Substitutions in a minibinder against a Halorussus DUF7344 protein

A phenylalanine on one helix of the target, a DUF7344 domain-containing protein from Halorussus, lay at the centre of the site addressed by an 87-residue helical minibinder. All structures and binding outcomes reported here were computed, and none was measured.

Target sequence: MSNTDSDAEMYEWNGGPNLGTMNDSTLNQAFDLLRNQRRRYVLKTLHTEPETVFSVDKIADNVLTHDPEAGDRDSVLVDLHHKILPRLADESIIDFDARTGTVRYRGGELVDDLLVTLTE

Starting binder sequence: SMRRLYDESYRLIRARAIEGMGKEPEPSEEYMQVVKEAGIAAIRKGKEELLRRILSLLYSYAKRFPSAVLSIMEELEKAIREVEAAQ

Backbone model:
Amino acid sequence: MSNTDSDAEMYEWNGGPNLGTMNDSTLNQAFDLLRNQRRRYVLKTLHTEPETVFSVDKIADNVLTHDPEAGDRDSVLVDLHHKILPRLADESIIDFDARTGTVRYRGGELVDDLLVTLTE
Amino acid sequence: SMRRLYDESYRLIRARAIEGMGKEPEPSEEYMQVVKEAGIAAIRKGKEELLRRILSLLYSYAKRFPSAVLSIMEELEKAIREVEAAQ
């Protein structure tokens, strides 16, 4: 009797992980945003630098400095204008004005926390 | 504690991964790498709730990507051991 109860108590843990009842679509979306290496460097630049508003040229320069696989500057600029910055704007992480080449960082609570967590 | 959370989660994740063995599609390497890095960092920085969320996500992938998920779990245990050794 007590052995059976002890075995049940050993496997019944209050406050244990509730893995089967949780679908964390927000965390999944944040990881999906961070999976692209260049997009991750762009996000790190926007989050870390003291400015709120950036030029696309400054962002490109930081990518070229910090990404050893960046390629040439023209290819980075094309990628920023047509792929990376539009995706970040679609996710409301930034405001992107392609006409002026201007980016305003908005961030997001989870994305910012992940960027801090992943630093160092 | 991180150790208790890991041990309890590992039991569930491994059982689900066993259900998926032999039927493994290839996962996105880049996505799984970010998940692994975030899990290790959460452990190193003591972010238990973030770790719980990551383990829940790994559980959701365990049947589809058992080898990738179990590989990540091995690296998470290593990070836990490193934190324990530093205390």
């Amino acid at each position: 009797m007590s052995n059976t109860d002890s075995d049940a108590e050993m496997y019944e843990w209050n406050g244990g992980p509730n893995l089967g009842t949780m679908n964390d679509s927000t965390l999944n979306q944040a990881f999906d945003l961070l999976r692209n290496q260049r997009r991750r460097y762009v996000l790190k630049t926007l989050h870390t630098e003291p400015e709120t508003v950036f030029s696309v040229d400054k962002i490109a320069d930081n990518v070229l400095t910090h990404d050893p696989e960046a390629g040439d500057r023209d290819s980075v600029l094309v990628d920023l204008h047509h792929k990376i910055l539009p995706r970040l704007a679609d996710e409301s992480i930034i405001d992107f004005d392609a006409r002026t080449g201007t980016v305003r960082y908005r961030g997001g609570e989870l994305v910012d926390d992940l960027l801090v967590t992943l630093t160092e | 504690s991180m150790r208790r959370l890991y041990d309890e989660s590992y039991r569930l994740i491994r059982a689900r991964a066993i259900e998926g063995m032999g039927k493994e599609p290839e996962p996105s390497e880049e996505y799984m790498q970010v998940v692994k890095e975030a899990g290790i960092a959460a452990i190193r920085k003591g972010k238990e709730e973030l770790l719980r969320r990551i383990l829940s996500l790994l559980y959701s992938y365990a049947k589809r990507f058992p080898s990738a998920v179990l590989s990540i779990m091995e690296e998470l245990e290593k990070a836990i051991r490193e934190v324990e050794a530093a205390q």

In the starting model, binder Tyr31, Val34, Val35, Ala38, Ile54 and Leu57 surrounded that residue, target Phe31. Each candidate was compared with its parent, the best design up to that point. Substitutions always refer to the binder.

The first candidate combined Leu12→Gln and Leu50→Asn and was predicted to be a far looser binder than the parent. Leu12, in helix 1, had rested on target Leu19, and Leu50, in helix 3, on target Leu114 and Thr117. The candidate could not be placed reliably on the target. Polar amides are poor partners for leucine, which may explain the loss, although the two substitutions could not be separated.

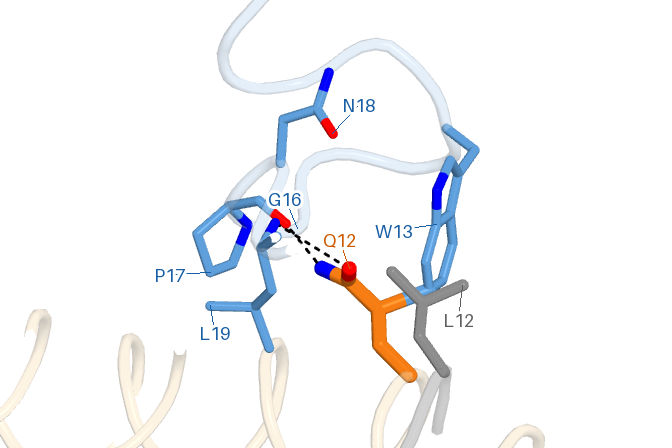
Leu12→Gln near target Trp13, Pro17 and Leu19, with the old side chain in gray, the new one in orange and target residues in blue. In every panel, a dashed line is a polar contact in that particular model; the discussion ignores those that don't recur across predictions.

For Arg11→Tyr with Arg53→Tyr, binding was expected to be far weaker than the parent's. Arg11 had no lasting target contact, whereas Arg53, in helix 3, had formed a salt bridge with target Asp24. No dependable complex emerged. Tyrosine cannot supply that charge, making position 53 the likelier cause.

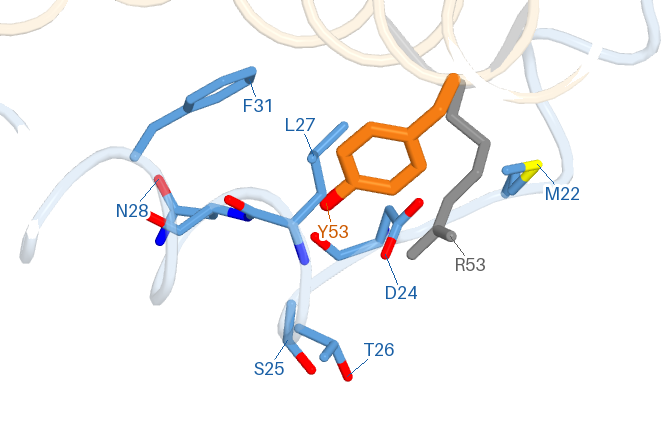
Arg53→Tyr, overlaid on the parent's pose, near target Asp24, Leu27 and Phe31.

The Val34→Lys and Glu37→Thr candidate bound the target far worse in the prediction. In helix 2, Val34 had packed against target Phe31 and Leu34, and Glu37 had paired with target Arg40. The binding geometry became uncertain, plausibly because a positive charge was placed on a hydrophobic patch just as a neighbouring acid was removed.

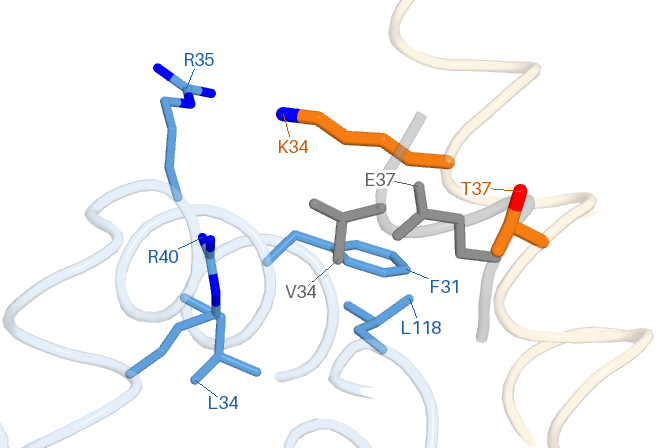
Val34→Lys and Glu37→Thr near target Phe31, Leu34, Arg35 and Arg40.

Following Arg4→Asp and Val35→Trp, the binder was predicted to bind about as strongly as before, and the parent was kept. Arg4 had only grazed target Trp13, and Asp4 made no persistent contact. Trp35 lay against target Phe31 as valine had. Binder Leu57 reached target Asn28, but binder Tyr31 stopped packing on target Phe31 and Asp32, and binder Ser28 lost its hydrogen bond to target Arg35. The large indole apparently fitted at its neighbours' expense.

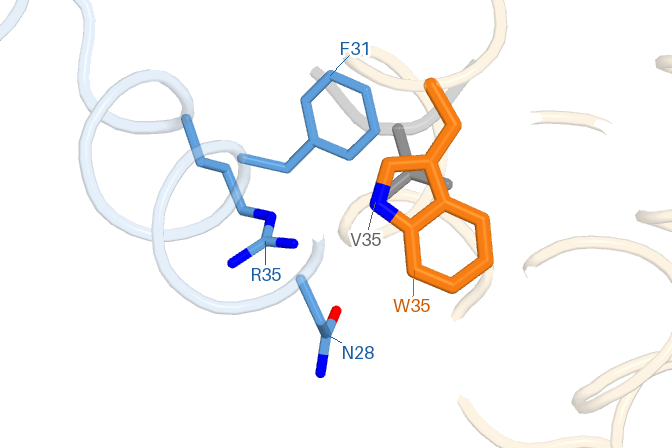
Val35→Trp near target Asn28, Phe31 and Arg35.

Computationally, the binder carrying Leu12→Asp and Tyr31→Lys bound comparably to the parent, which again stayed. Lys31, in helix 2, preserved the tyrosine's hydrogen bond to target Asn28 and its packing on target Phe31, Asp32 and Arg35, and added salt bridges to target Asp5, Asp7 and Asp32. Asp12 lay against target Gly15 instead of Leu19. Binder Ile13 also left target Leu19, and the bridge from binder Glu37 to target Arg40 disappeared, so gains and losses may have cancelled. Leucine at position 12 was evidently dispensable here, pointing towards Leu50→Asn in the first candidate.

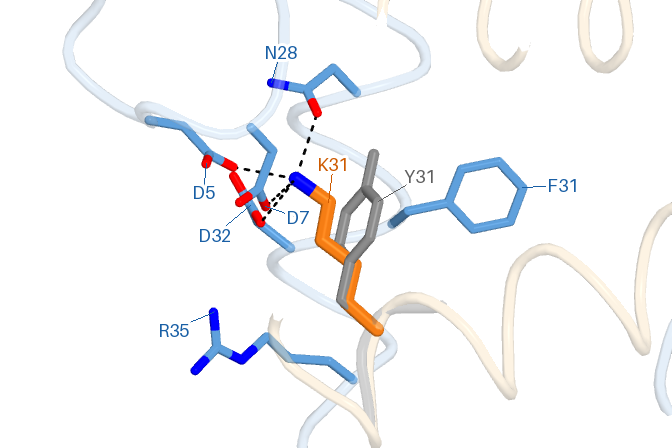
Tyr31→Lys, with the parent overlaid on the new pose, near target Asp5, Asp7, Asn28, Phe31 and Asp32.

Glu8→Asp and Glu37→Ala were evaluated together and yielded a looser predicted binder. In helix 1, Glu8 had touched target Trp13 and Pro17, but the shorter Asp8 reached only Pro17. Ala37 gave up the salt bridge to target Arg40 and merely brushed target Leu118. Either loss could have contributed.

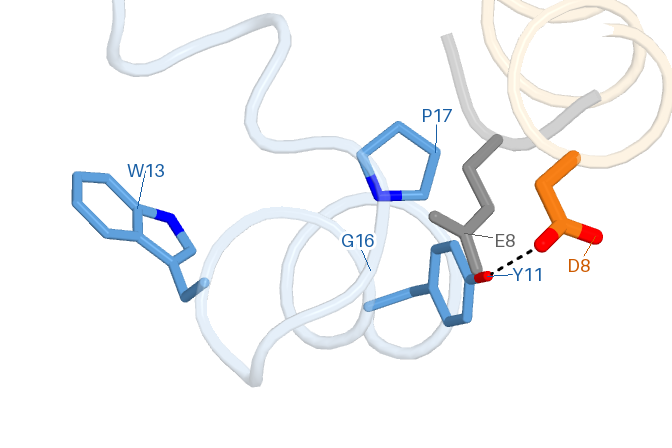
Glu8→Asp near target Trp13 and Pro17.

For Arg4→Val with Leu12→Arg, expected binding was on par with the parent's, and neither was retained. Val4 lacked even the faint contact of Arg4 with target Trp13. Arg12 still packed on target Leu19, presumably through its aliphatic stem, and added a hydrogen bond to the backbone of target Pro17, while binder Ile13 lost contact with target Leu19. This edge of the interface seemed tolerant of charge.

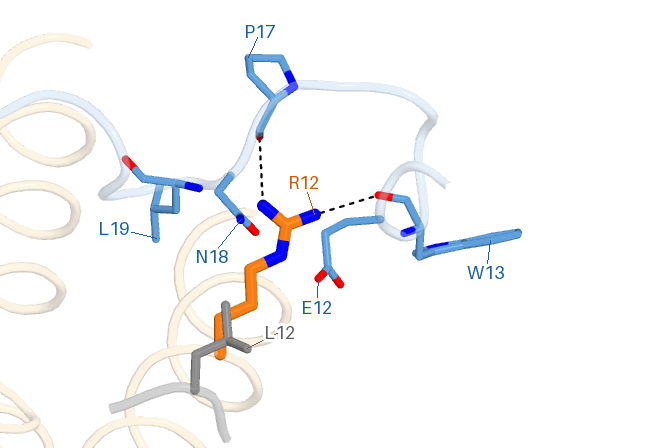
Leu12→Arg near target Pro17, Asn18 and Leu19.

With Glu37→Ile and Arg53→Lys, the model indicated far worse binding. Both original salt bridges, to target Arg40 and Asp24, were lost. Ile37 made only marginal contact with target Leu118, as did Lys53 with target Asn23 and Leu27. A positive charge alone thus did not preserve the Asp24 pairing, perhaps because lysine lacks the reach and the two-pronged hydrogen bonding of arginine.

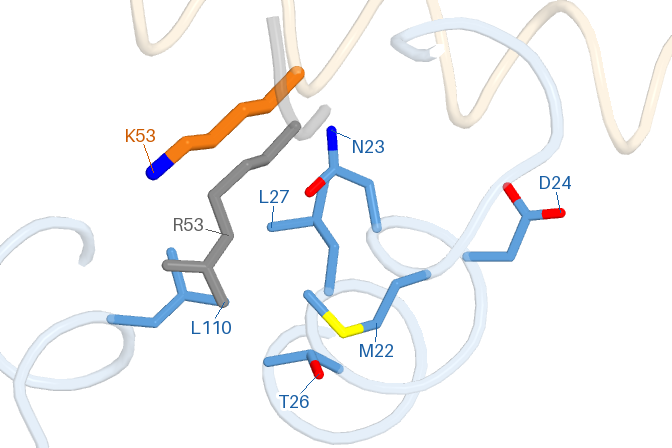
Arg53→Lys near target Asn23, Asp24 and Leu27.

After Ser28→Tyr and Glu30→Met, the binder was predicted to hold the target more weakly. Ser28, in the loop before helix 2, had hydrogen-bonded to target Arg35, whereas Tyr28 found no stable partner. Met30 packed on that arginine as Glu30 had, but without a negative charge. Target Arg35 probably favoured polar or acidic neighbours.

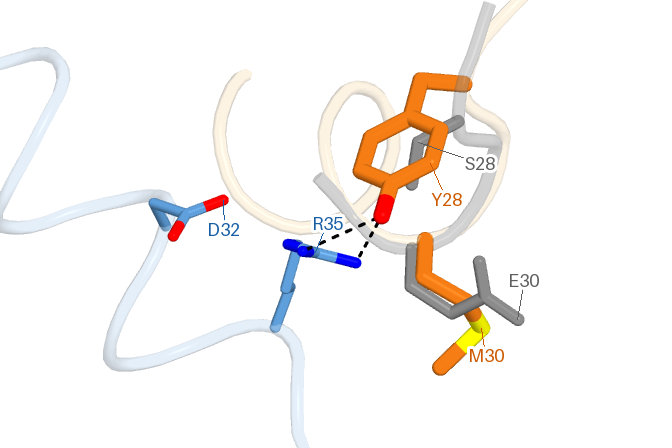
Ser28→Tyr and Glu30→Met near target Asp32 and Arg35.

In the computation, the binder carrying Glu37→Met and Arg53→Asn compared unfavourably with the parent. Both salt bridges again vanished, leaving Met37 skimming target Arg40 and Leu118 and Asn53 skimming target Leu27. The binder also shifted: its Ser56 and Leu57 met target Asp24, while its Leu5, Leu12 and Ile13 lost their hold on target Pro17 and Leu19. The new contacts may have offered partial compensation.

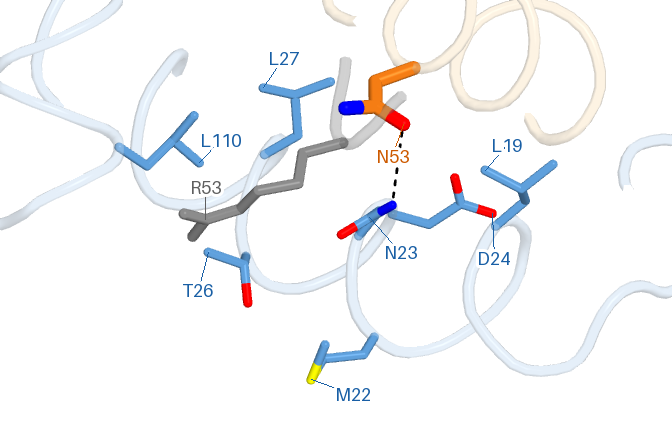
Arg53→Asn near target Asn23, Asp24 and Leu27.

The next candidate paired Glu8→Asn with Glu37→Asn and was modelled as a looser binder than the parent. Asn8 retained neither contact with target Trp13 and Pro17, and binder Leu5 also came away from that proline. Asn37 only grazed target Leu118. Short, neutral amides seemed unable to replace either the length of Glu8 or the charge that Glu37 had presented to target Arg40.

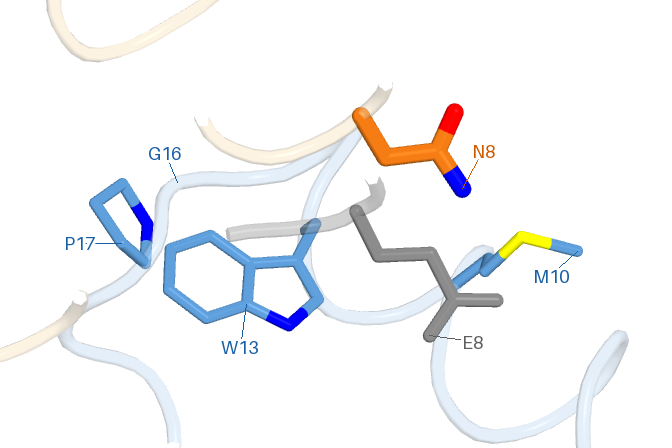
Glu8→Asn near target Trp13 and Pro17.

For Lys47→Leu with Ile54→Val, weaker binding than the parent's was expected. Lys47, in the loop before helix 3, had formed a salt bridge with target Asp113 and a hydrogen bond with target Thr117. Leucine could make neither and scarcely reached the threonine. Binder Leu50 also left target Thr117, and binder Lys45 lost its hydrogen bond to the target Thr119 backbone. Val54 still packed on target Phe31, so the lysine looked the more consequential loss.

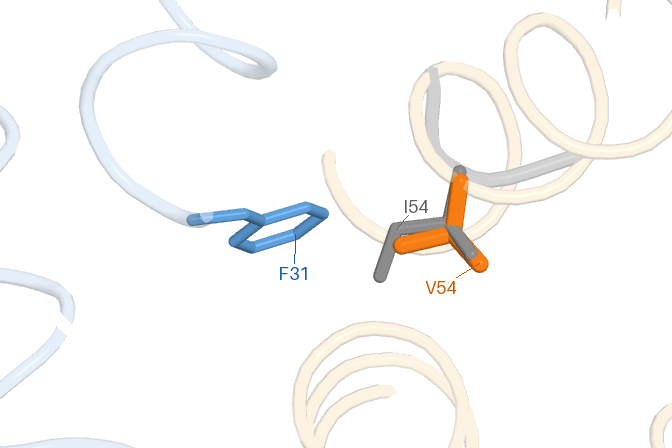
Ile54→Val, with the parent overlaid on the new pose, beside target Phe31.

The Ile13→Phe and Val34→Trp candidate was predicted to bind far worse. Ile13 had rested on target Leu19, and Val34 on target Phe31 and Leu34. With the aromatic replacements, no trustworthy pose was obtained. Both remained hydrophobic, so crowding was a plausible cause. Together with the lysine candidate, this suggested that position 34 needed to be compact as well as nonpolar.

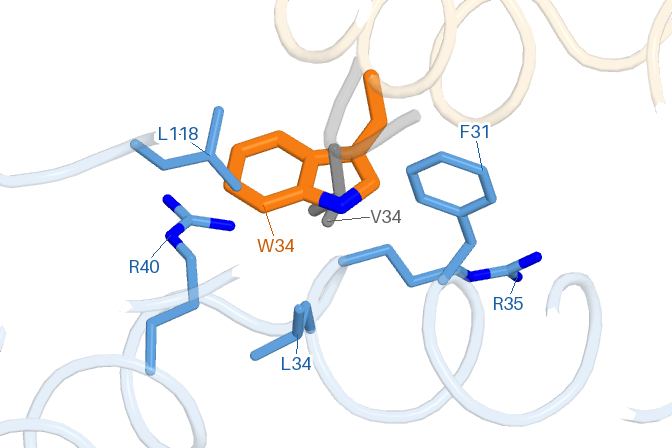
Val34→Trp near target Phe31, Leu34, Arg35 and Leu118.

Following Lys78→Glu and Ala79→Val, predicted binding was about as strong as before, and the starting design remained the parent. Both positions lay in helix 4 and had no sustained target contact before or after, consistent with the neutral result.

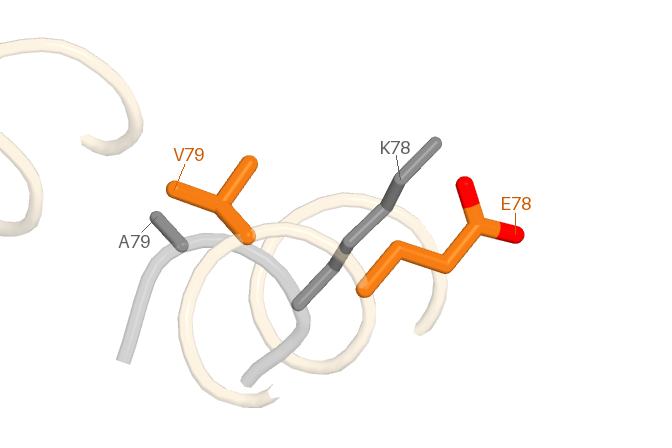
Lys78→Glu and Ala79→Val, with no target residue close enough to be drawn.

Computationally, the binder carrying Pro27→Ala and Ala41→Gly bound favourably compared with the parent and replaced it. Position 27, in a loop, had no regular target contact as either residue. Ala41, in helix 2, had packed on target Thr117, which Gly41 hardly reached, and binder Lys45 lost its hydrogen bonds to the backbone of target Val116 and Thr117. The contacts did not explain the gain, and neither substitution could be credited alone.

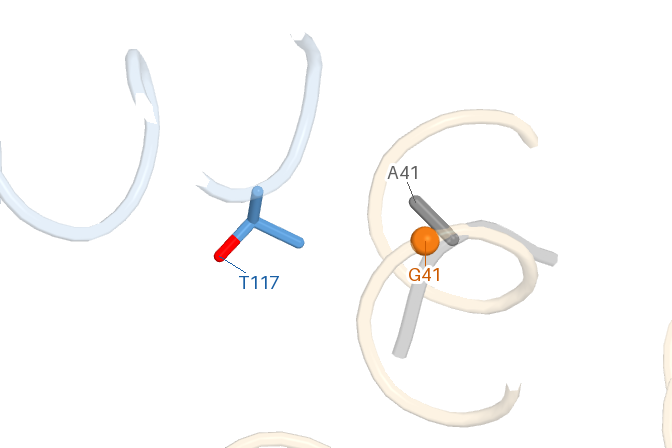
Ala41→Gly beside target Thr117.

Ser28→Asp and Phe65→Tyr were evaluated on this new parent and gave a tighter predicted binder, so both were carried forward. Asp28 turned the serine's hydrogen bond with target Arg35 into a salt bridge, while loop position 65 formed no lasting contact as either aromatic. The charge pair was the likelier source of the gain, in keeping with the earlier result for Tyr28, although it was not isolated.

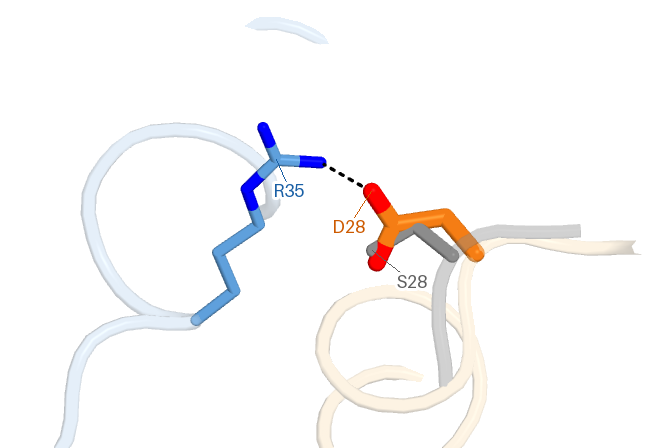
Ser28→Asp beside target Arg35.

For Glu37→Arg with Arg52→Glu, expected binding matched the parent's fairly closely, and the parent was kept. In this parent, Glu37 no longer bridged to target Arg40 and only brushed target Leu118. Arg37 packed on that leucine and hydrogen-bonded to its backbone, but brought a like charge close to target Arg40. Position 52 remained marginal, near target Pro17. Binder Lys47 gained packing on target Val116 but lost its hydrogen bond to target Thr117, and binder Leu50 and Glu8 left target Thr117 and Pro17, respectively. These effects may have balanced, and the absence of a bridge to lose may explain why replacing Glu37 was tolerated here.

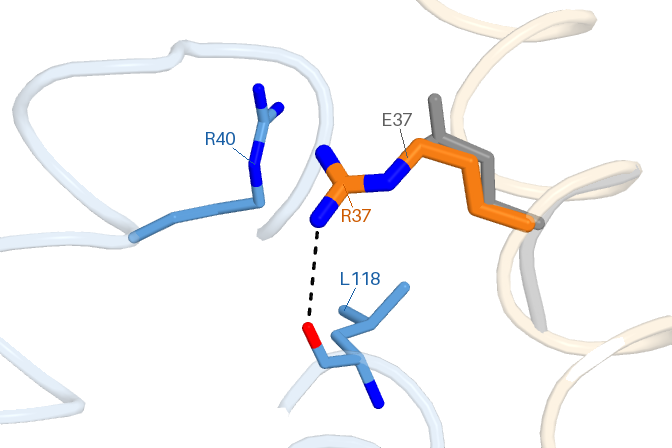
Glu37→Arg near target Arg40 and Leu118.

The best design overall carried Pro27→Ala, Ser28→Asp, Ala41→Gly and Phe65→Tyr. It was predicted to bind far better than the starting design, with a confidently modelled interface.

Final binder sequence: SMRRLYDESYRLIRARAIEGMGKEPEADEEYMQVVKEAGIGAIRKGKEELLRRILSLLYSYAKRYPSAVLSIMEELEKAIREVEAAQ

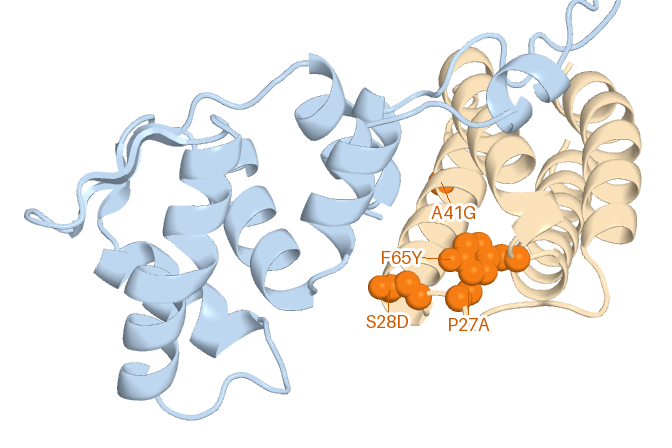
The whole final complex, with the target in pale blue, the binder in pale orange and side chains differing from the start as orange spheres.

Overall, the predictions favoured a hydrophobic centre ringed by complementary charges. Binder Val34, Val35, Ala38, Ile54 and Leu57 covered target Phe31, binder Leu50 covered target Leu114 and Thr117, and binder Tyr31 and Tyr61 hydrogen-bonded to target Asn28. Around them, the preferred side chains were aspartate at position 28 for target Arg35, lysine at 47 for target Asp113 and Thr117, and arginine at 53 for target Asp24. Positions 4, 12, 31, 35, 78 and 79 accepted other residues without net gain.

Because substitutions came in pairs, the assignments to single positions remained inferences. On that basis, the predictions argued against charge or bulk at position 34, a polar residue at 50, shortening Glu8, removing the partners of target Asp24, Arg35 and Asp113, and neutralising Glu37 where it still paired with target Arg40.